Researcher: Which surface of the target, a YjbQ family protein from an Oscillospiraceae bacterium, does this 67-residue minibinder cover?

Target: MLDRKYLRTQKQGLYEITDEVKDSVAKSGIKDGLCIVHCPHSDAGVLITSFWDPLGHEDIIDDFDRIMPSKVNYQFEGDPVKASAHSKSAIAGVSLDLIISDGELKLGSSQGIFFAEYLEGVEREYLISCIE

Starting binder: MTEEELIARFVRLMAIGHQLVQELGETPEAEELRRRGRQAQRGYTASLAALLEGVDALEAAIRRVLQ

In silico complex, binder last:
Amino acid sequence: MLDRKYLRTQKQGLYEITDEVKDSVAKSGIKDGLCIVHCPHSDAGVLITSFWDPLGHEDIIDDFDRIMPSKVNYQFEGDPVKASAHSKSAIAGVSLDLIISDGELKLGSSQGIFFAEYLEGVEREYLISCIE
Amino acid sequence: MTEEELIARFVRLMAIGHQLVQELGETPEAEELRRRGRQAQRGYTASLAALLEGVDALEAAIRRVLQ
Repeated sequence: MLDRKYLRTQKQGLYEITDEVKDSVAKSGIKDGLCIVHCPHSDAGVLITSFWDPLGHEDIIDDFDRIMPSKVNYQFEGDPVKASAHSKSAIAGVSLDLIISDGELKLGSSQGIFFAEYLEGVEREYLISCIE
Repeated sequence: MTEEELIARFVRLMAIGHQLVQELGETPEAEELRRRGRQAQRGYTASLAALLEGVDALEAAIRRVLQ
């Protein structure tokens, strides 16, 4: 079963979507299986990191920009911010494979699920599919 | 409360909540702290008003544990 979710991002950053994914798992009625979270954008992504580490998400975004800079020349003739967002999406990833056990999403006690925005903010889509 | 003061409060309360969850283990109180921590983090990304709301909720959950 496919669950389509939308969010409006406002700037580069990590956007907490854990509760939306948990709600989709609950609605699926699946006791044991897989939950796939997918970002169908080539310039955004999904990832898991700690929700407890204040401001650590800014460090993650800064580290991505340190590795894949938004202020250098690229062969892509568009905006360097867009070019670097493509690289960030490709390297950091666009899908998560998560475990459903006893009808619950199995996350570590500090793990959250985040939509990663690498641009200035837009209407975004992410997909959730639960498979028994 | 200034933006800087709210962010400092966010940082402090998240650290306290995180420590308490480690001490409490798998309890309903720990799960409530996790829920409020996620709310505060979501607020930080969304807006100062949402952050304040989440930080207030987290603080209340912390106080209930420490009673």

Modeller: It covers a hydrophobic patch formed by the target's F51, W52, P54 and L55, the loop residues S109 and S110, and an acidic stretch including E16, D19 and E20. Binder helices 1 and 2 make the contacts. All structures and binding changes here are computed predictions, with no laboratory measurement behind them.

Researcher: What does F10M do in the first round?

Modeller: The binder's F10, in helix 1, only grazes target P54. The substitution is predicted to be helpful. Methionine settles against that proline, probably because a flexible chain fits where a rigid ring cannot. This becomes the current lead.

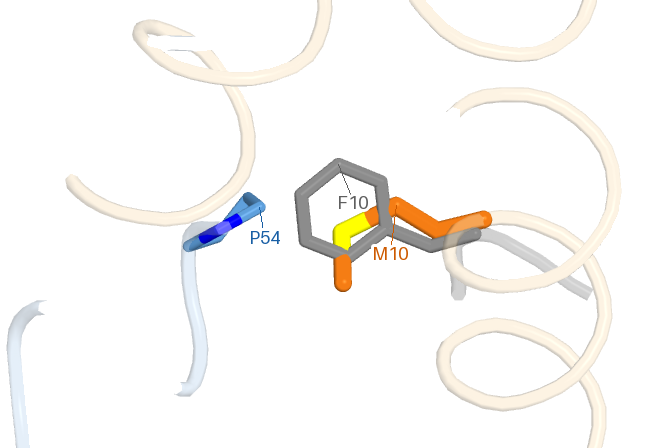
F10M beside target P54, with the old side chain in gray, the new one in orange and the target in blue. Throughout, dashed lines are the polar contacts of just the one model drawn; a bond that most other predictions lack is treated as absent in the text.

Researcher: What about R34K with Q41N, in helix 2?

Modeller: R34 lies against target F51 and S109, hydrogen bonding to the serine. Q41 meets target E16, P54, H57 and F114, with a hydrogen bond to H57. Predicted affinity is much higher, and both substitutions join the current lead. K34 keeps both neighbours without the hydrogen bonds, while N41 trades H57 for contact with target F51 and a hydrogen bond to its backbone. Binder I7 also gains target L55. The shorter amide may fit more snugly, but the two effects cannot be separated.

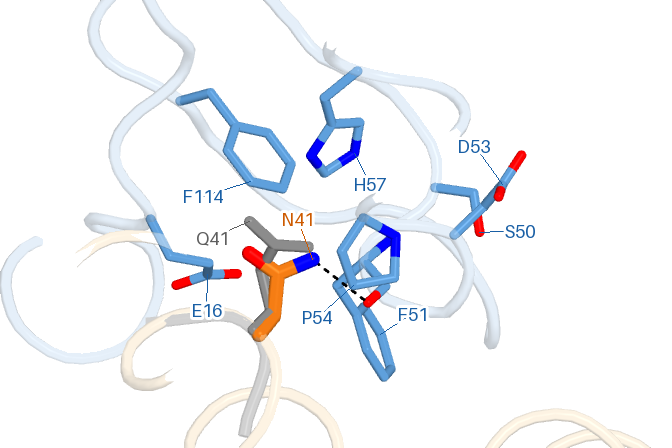
Q41N among target E16, F51, P54, H57 and F114.

Researcher: And G17W with R42Q?

Modeller: G17, in helix 1, brushes target W52. R42, in helix 2, rests on target E16, hydrogen bonds to its backbone and forms a salt bridge with E20. The modelled interface deteriorates sharply, and the pair is dropped. The binder cannot be placed reliably, so the new contacts are unknown. Crowding by tryptophan and loss of the charge pair are both plausible causes.

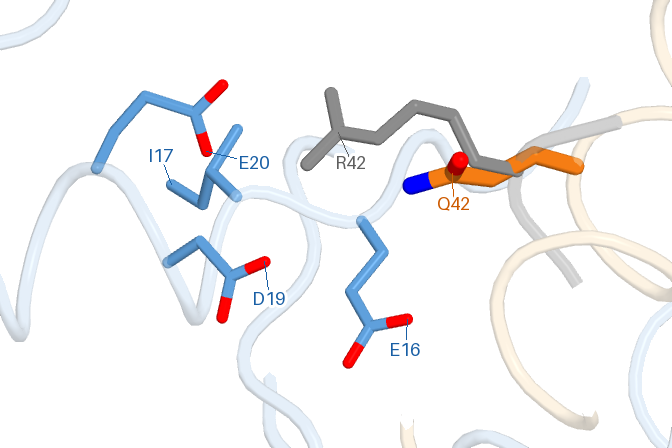
R42Q near target E16, D19 and E20.

Researcher: How do G37D and N41D fare?

Modeller: G37, in helix 2, lightly touches target F51 and W52, and N41 sits among target E16, F51, P54 and F114. Together they are predicted to be very harmful, again leaving no dependable binding geometry. Two carboxylates would probably be costly to bury beside aromatic rings and the target's acidic E16.

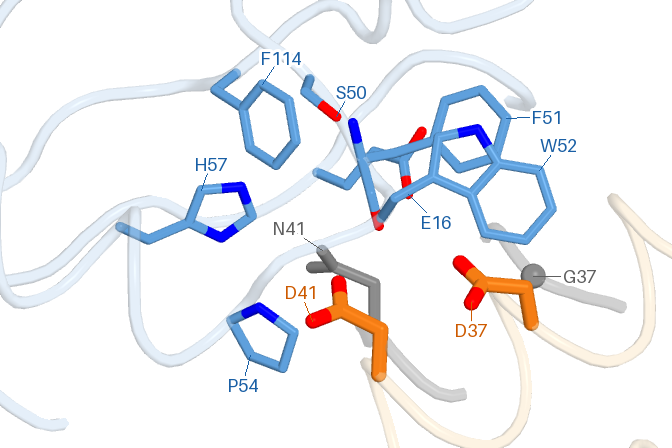
G37D and N41D with target E16, F51, W52 and P54.

Researcher: What happens with V21L and K34R?

Modeller: V21, in helix 1, leans on target W52, and K34 on target F51 and S109. Predicted affinity is lower. L21 extends to S109, R34 hydrogen bonds to that serine, and binder I7 loses target L55. The larger side chains may crowd the loop, though either could be responsible.

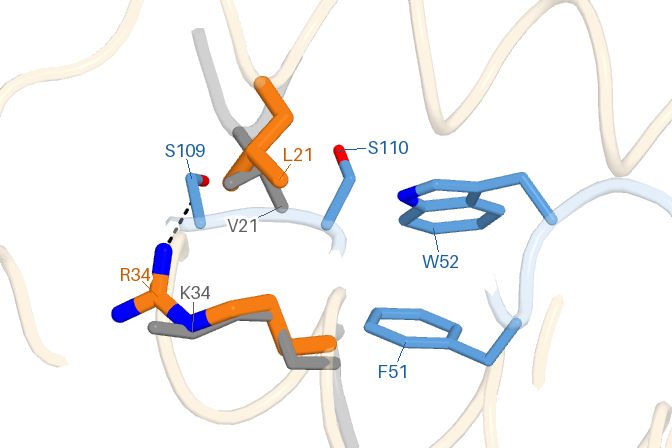
V21L and K34R beside target F51, W52, S109 and S110.

Researcher: And V11Y with R38K?

Modeller: V11, in helix 1, skims target L55. R38, in helix 2, contacts target E16, T18 and F51 and forms a salt bridge with D19, close to the target's positive K22. The modelled interface deteriorates greatly. Y11 adds no real contact, and K38 keeps the bridge but loses T18. Binder H18 gains packing with target S110, but K34 and N41 lose some of theirs. Arginine's broad tip may help seat helix 2, although the tyrosine could share the blame.

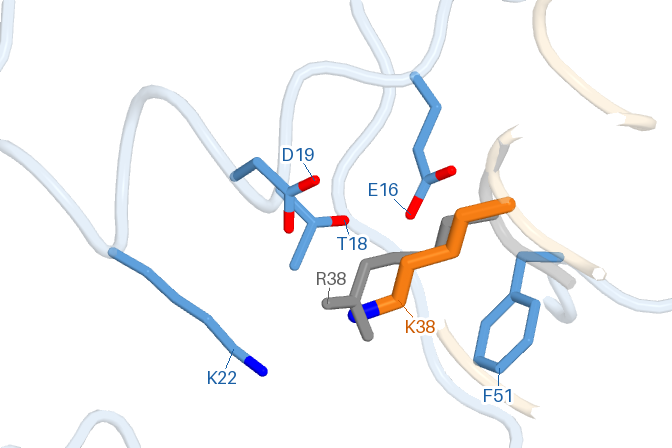
R38K among target E16, T18, D19, K22 and F51.

Researcher: What does the round with L33F and K34Q show?

Modeller: L33, in helix 2, hardly reaches target W52, while K34 lies on target F51 and S109. Predicted affinity is far lower. F33 remains marginal, and Q34 keeps F51 and hydrogen bonds to the S109 backbone. Binder N41 loses packing and switches its hydrogen bond from target F51 to E16. Added bulk or lost charge may shift the helix.

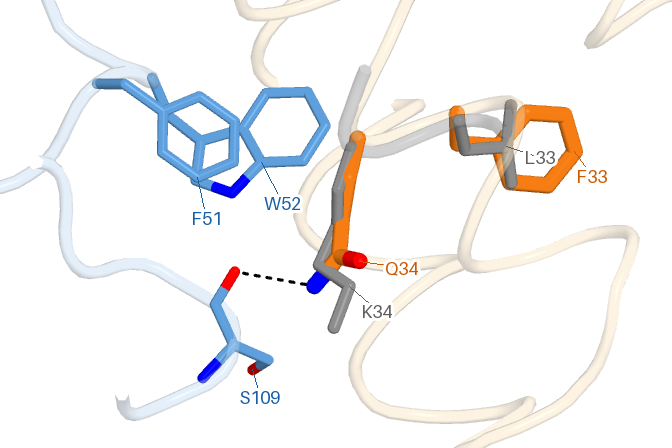
L33F and K34Q near target F51, W52 and S109.

Researcher: How about L33M with T45I?

Modeller: L33 is at the fringe of target W52, and T45, further along helix 2, rests on target Y15. This combination is predicted to be harmful. M33 stays peripheral, while I45 keeps Y15 and adds target K11 and G13. The contacts do not explain the decline.

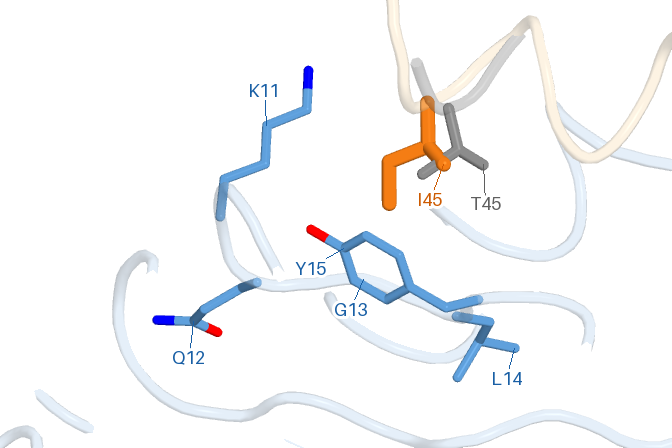
T45I with target K11, G13 and Y15.

Researcher: And K34E with Y44Q?

Modeller: K34 touches target F51 and S109. Y44, in helix 2, covers target P54, L55 and E58, hydrogen bonding to the glutamate. The modelled interface deteriorates severely. E34 retains only F51, Q44 just grazes P54, and binder I7 and N41 lose packing too. Removing the ring probably uncovers hydrophobic surface, and a negative charge may suit this acidic face poorly.

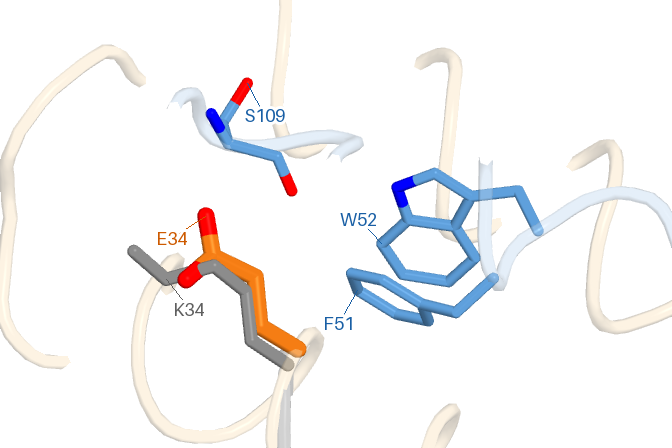
K34E beside target F51, W52 and S109.

Researcher: What comes of L33A with R42K?

Modeller: L33 has just its faint contact with target W52, whereas R42 engages target E16 and E20. The pair is predicted to be harmless but brings no gain, so the current lead stays. A33 still skims W52, and K42 loses the backbone hydrogen bond but keeps the E20 salt bridge. That suggests charge matters more than exact shape at binder position 42, and that 33 needs little bulk.

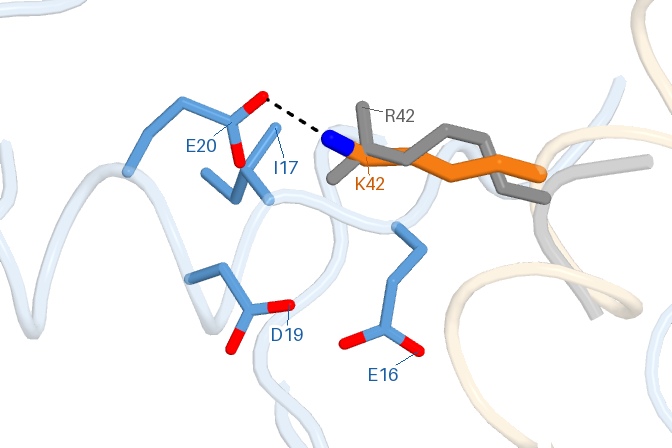
R42K near target E16, D19 and E20.

Researcher: What about V65A?

Modeller: V65 is in helix 3, with no lasting target contact. Predicted affinity is essentially unchanged. Alanine makes no contact either, which likely explains the indifference, and it is not kept.

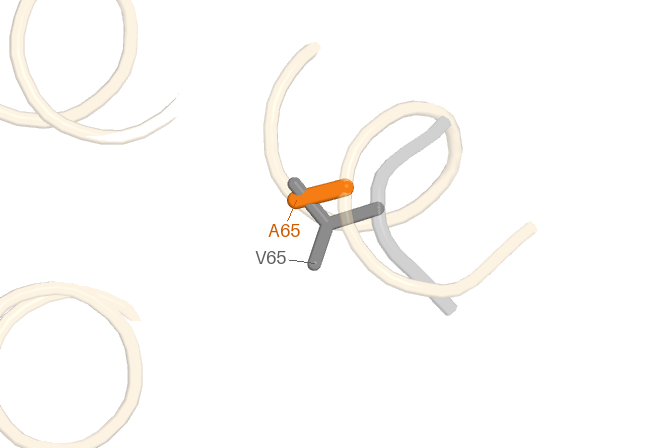
V65A, with no target residue close enough to show.

Researcher: How does V21F do?

Modeller: V21 sits against target W52. The substitution is predicted to be very harmful. F21 also reaches target S109, while binder K34 loses that serine and R38 moves its salt bridge from target D19 to E16. The ring seems to wedge against the loop and displace its neighbours.

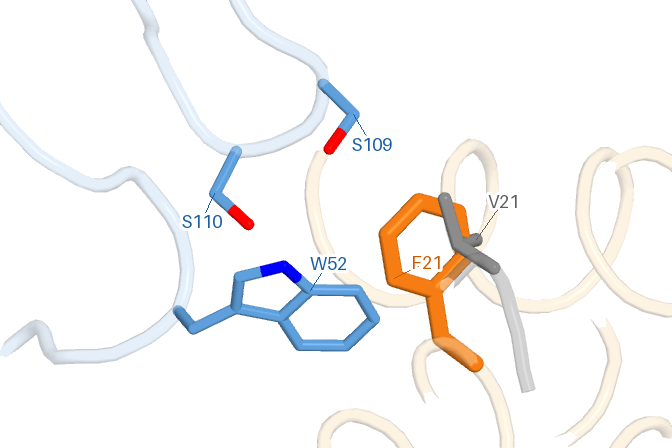
V21F beside target W52, S109 and S110.

Researcher: And V21I?

Modeller: This replaces the same valine on target W52, and predicted affinity is lower. Isoleucine also reaches target S109, with no other contacts changing. All three larger residues tried here touch that serine in poorer designs, which suggests that space is limited.

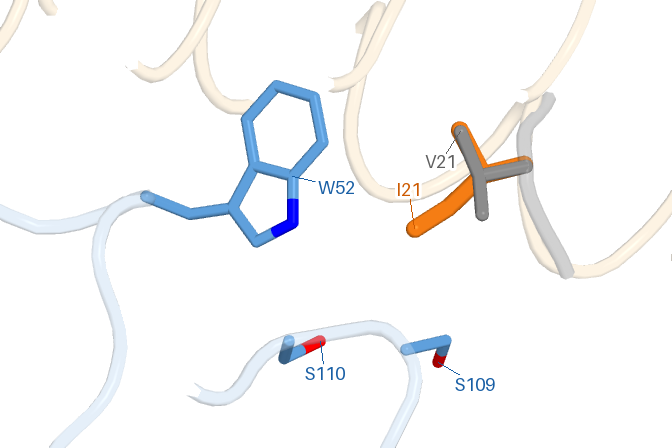
V21I beside target W52, S109 and S110.

Researcher: What does M14L do?

Modeller: M14, in helix 1, spans target W52 and P54. With leucine, the modelled interface deteriorates. L14 has the same partners, and only binder N41's packing on target E16 disappears, so the contacts explain little. An unbranched chain may follow this surface better.

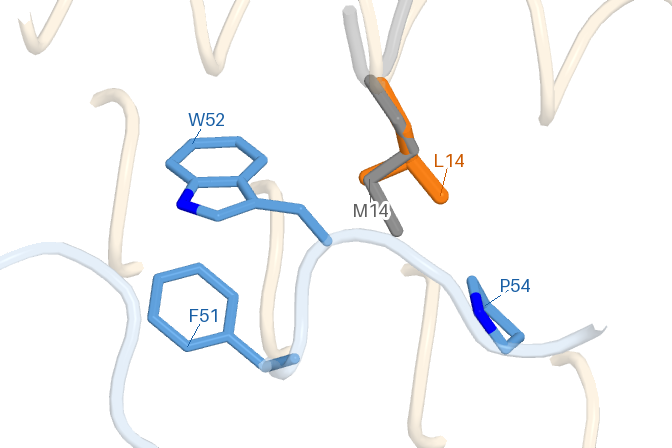
M14L with target F51, W52 and P54.

Researcher: And G37A?

Modeller: G37 makes only glancing contact with target F51 and W52. The modelled interface improves, and G37A enters the current lead. Its methyl group meets both rings, probably filling a small hydrophobic gap, and alanine also favors a helix more than glycine does. Binder V11 replaces I7 on target L55, and R38 adds packing on target D19. Binder N41 gains a hydrogen bond to target E16 while losing packing on F51 and P54.

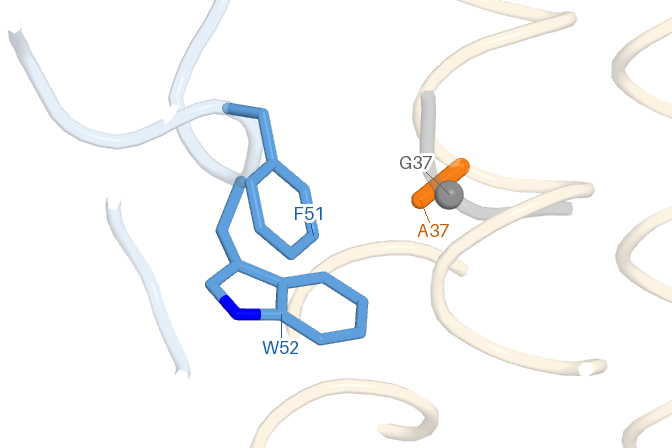
G37A beside target F51 and W52.

Researcher: What happens with E4K and Q19R?

Modeller: Both positions are in helix 1, and neither touches the target consistently. The substitutions are predicted to be harmless, without benefit, and are left out. The new side chains also stay clear, presumably too distant for their charges to matter.

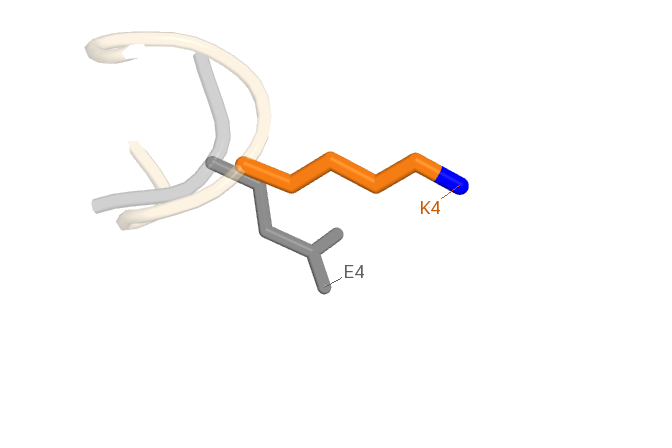
E4K, with no target residue near enough to draw.

Researcher: How about R63E?

Modeller: R63, in helix 3, has no regular partner on the target. Predicted affinity stays about level, so the current lead stands. E63 likewise finds no partner, probably why the charge reversal is tolerated, although binder I7 and Y44 pick up target L55.

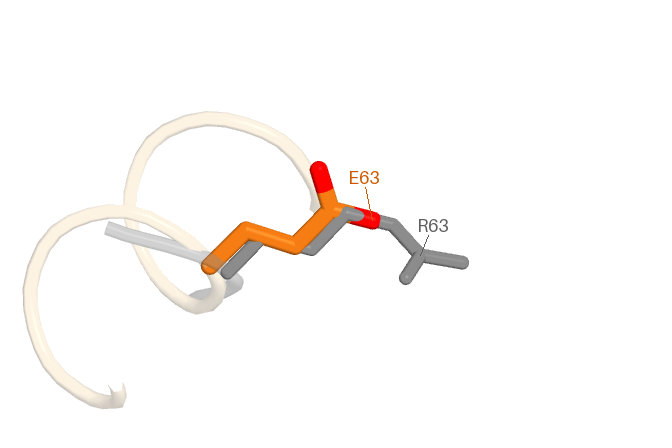
R63E, with no target residue within drawing range.

Researcher: Which design is best overall?

Modeller: The one carrying F10M, R34K, G37A and Q41N. Its predicted affinity is much higher than the starting binder's, and its interface is modelled with confidence.

Its sequence: MTEEELIARMVRLMAIGHQLVQELGETPEAEELKRRARQANRGYTASLAALLEGVDALEAAIRRVLQ

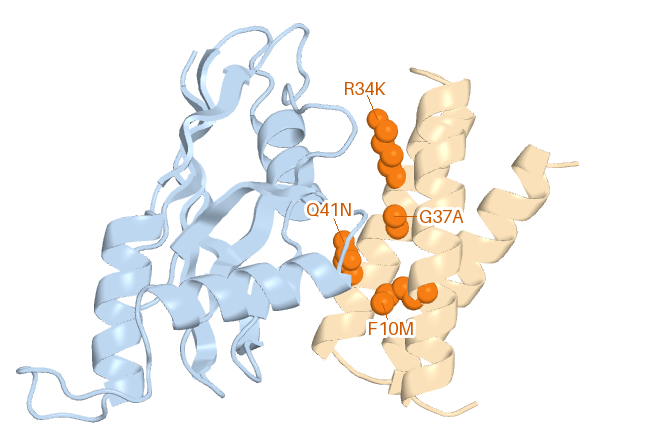
The whole final complex, with the target in pale blue, the binder in pale orange and the side chains changed by F10M, R34K, G37A and Q41N as orange spheres.

Researcher: So what does this target want from a binder?

Modeller: The predictions favor closely sized hydrophobic side chains over the target's F51, W52 and P54: methionine at binder positions 10 and 14, valine at 21 and alanine at 37. Each preference has a single substitution behind it.

Around that core, they favor the binder's K34 beside target S109, N41 bonding to target E16 and the F51 backbone, R38 pairing with target D19, a positive residue at 42 facing target E20, Y44 on target P54 and E58, and T45 on target Y15. These preferences come from paired substitutions and are less certain.

The predictions argue against enlarging binder position 21 or putting leucine at 14 and, more tentatively, against acids at 34, 37 or 41 and large aromatics at 11, 17 or 33. Changes away from the interface make little predicted difference, and extra contacts seem to help only when the side chain fits the available space.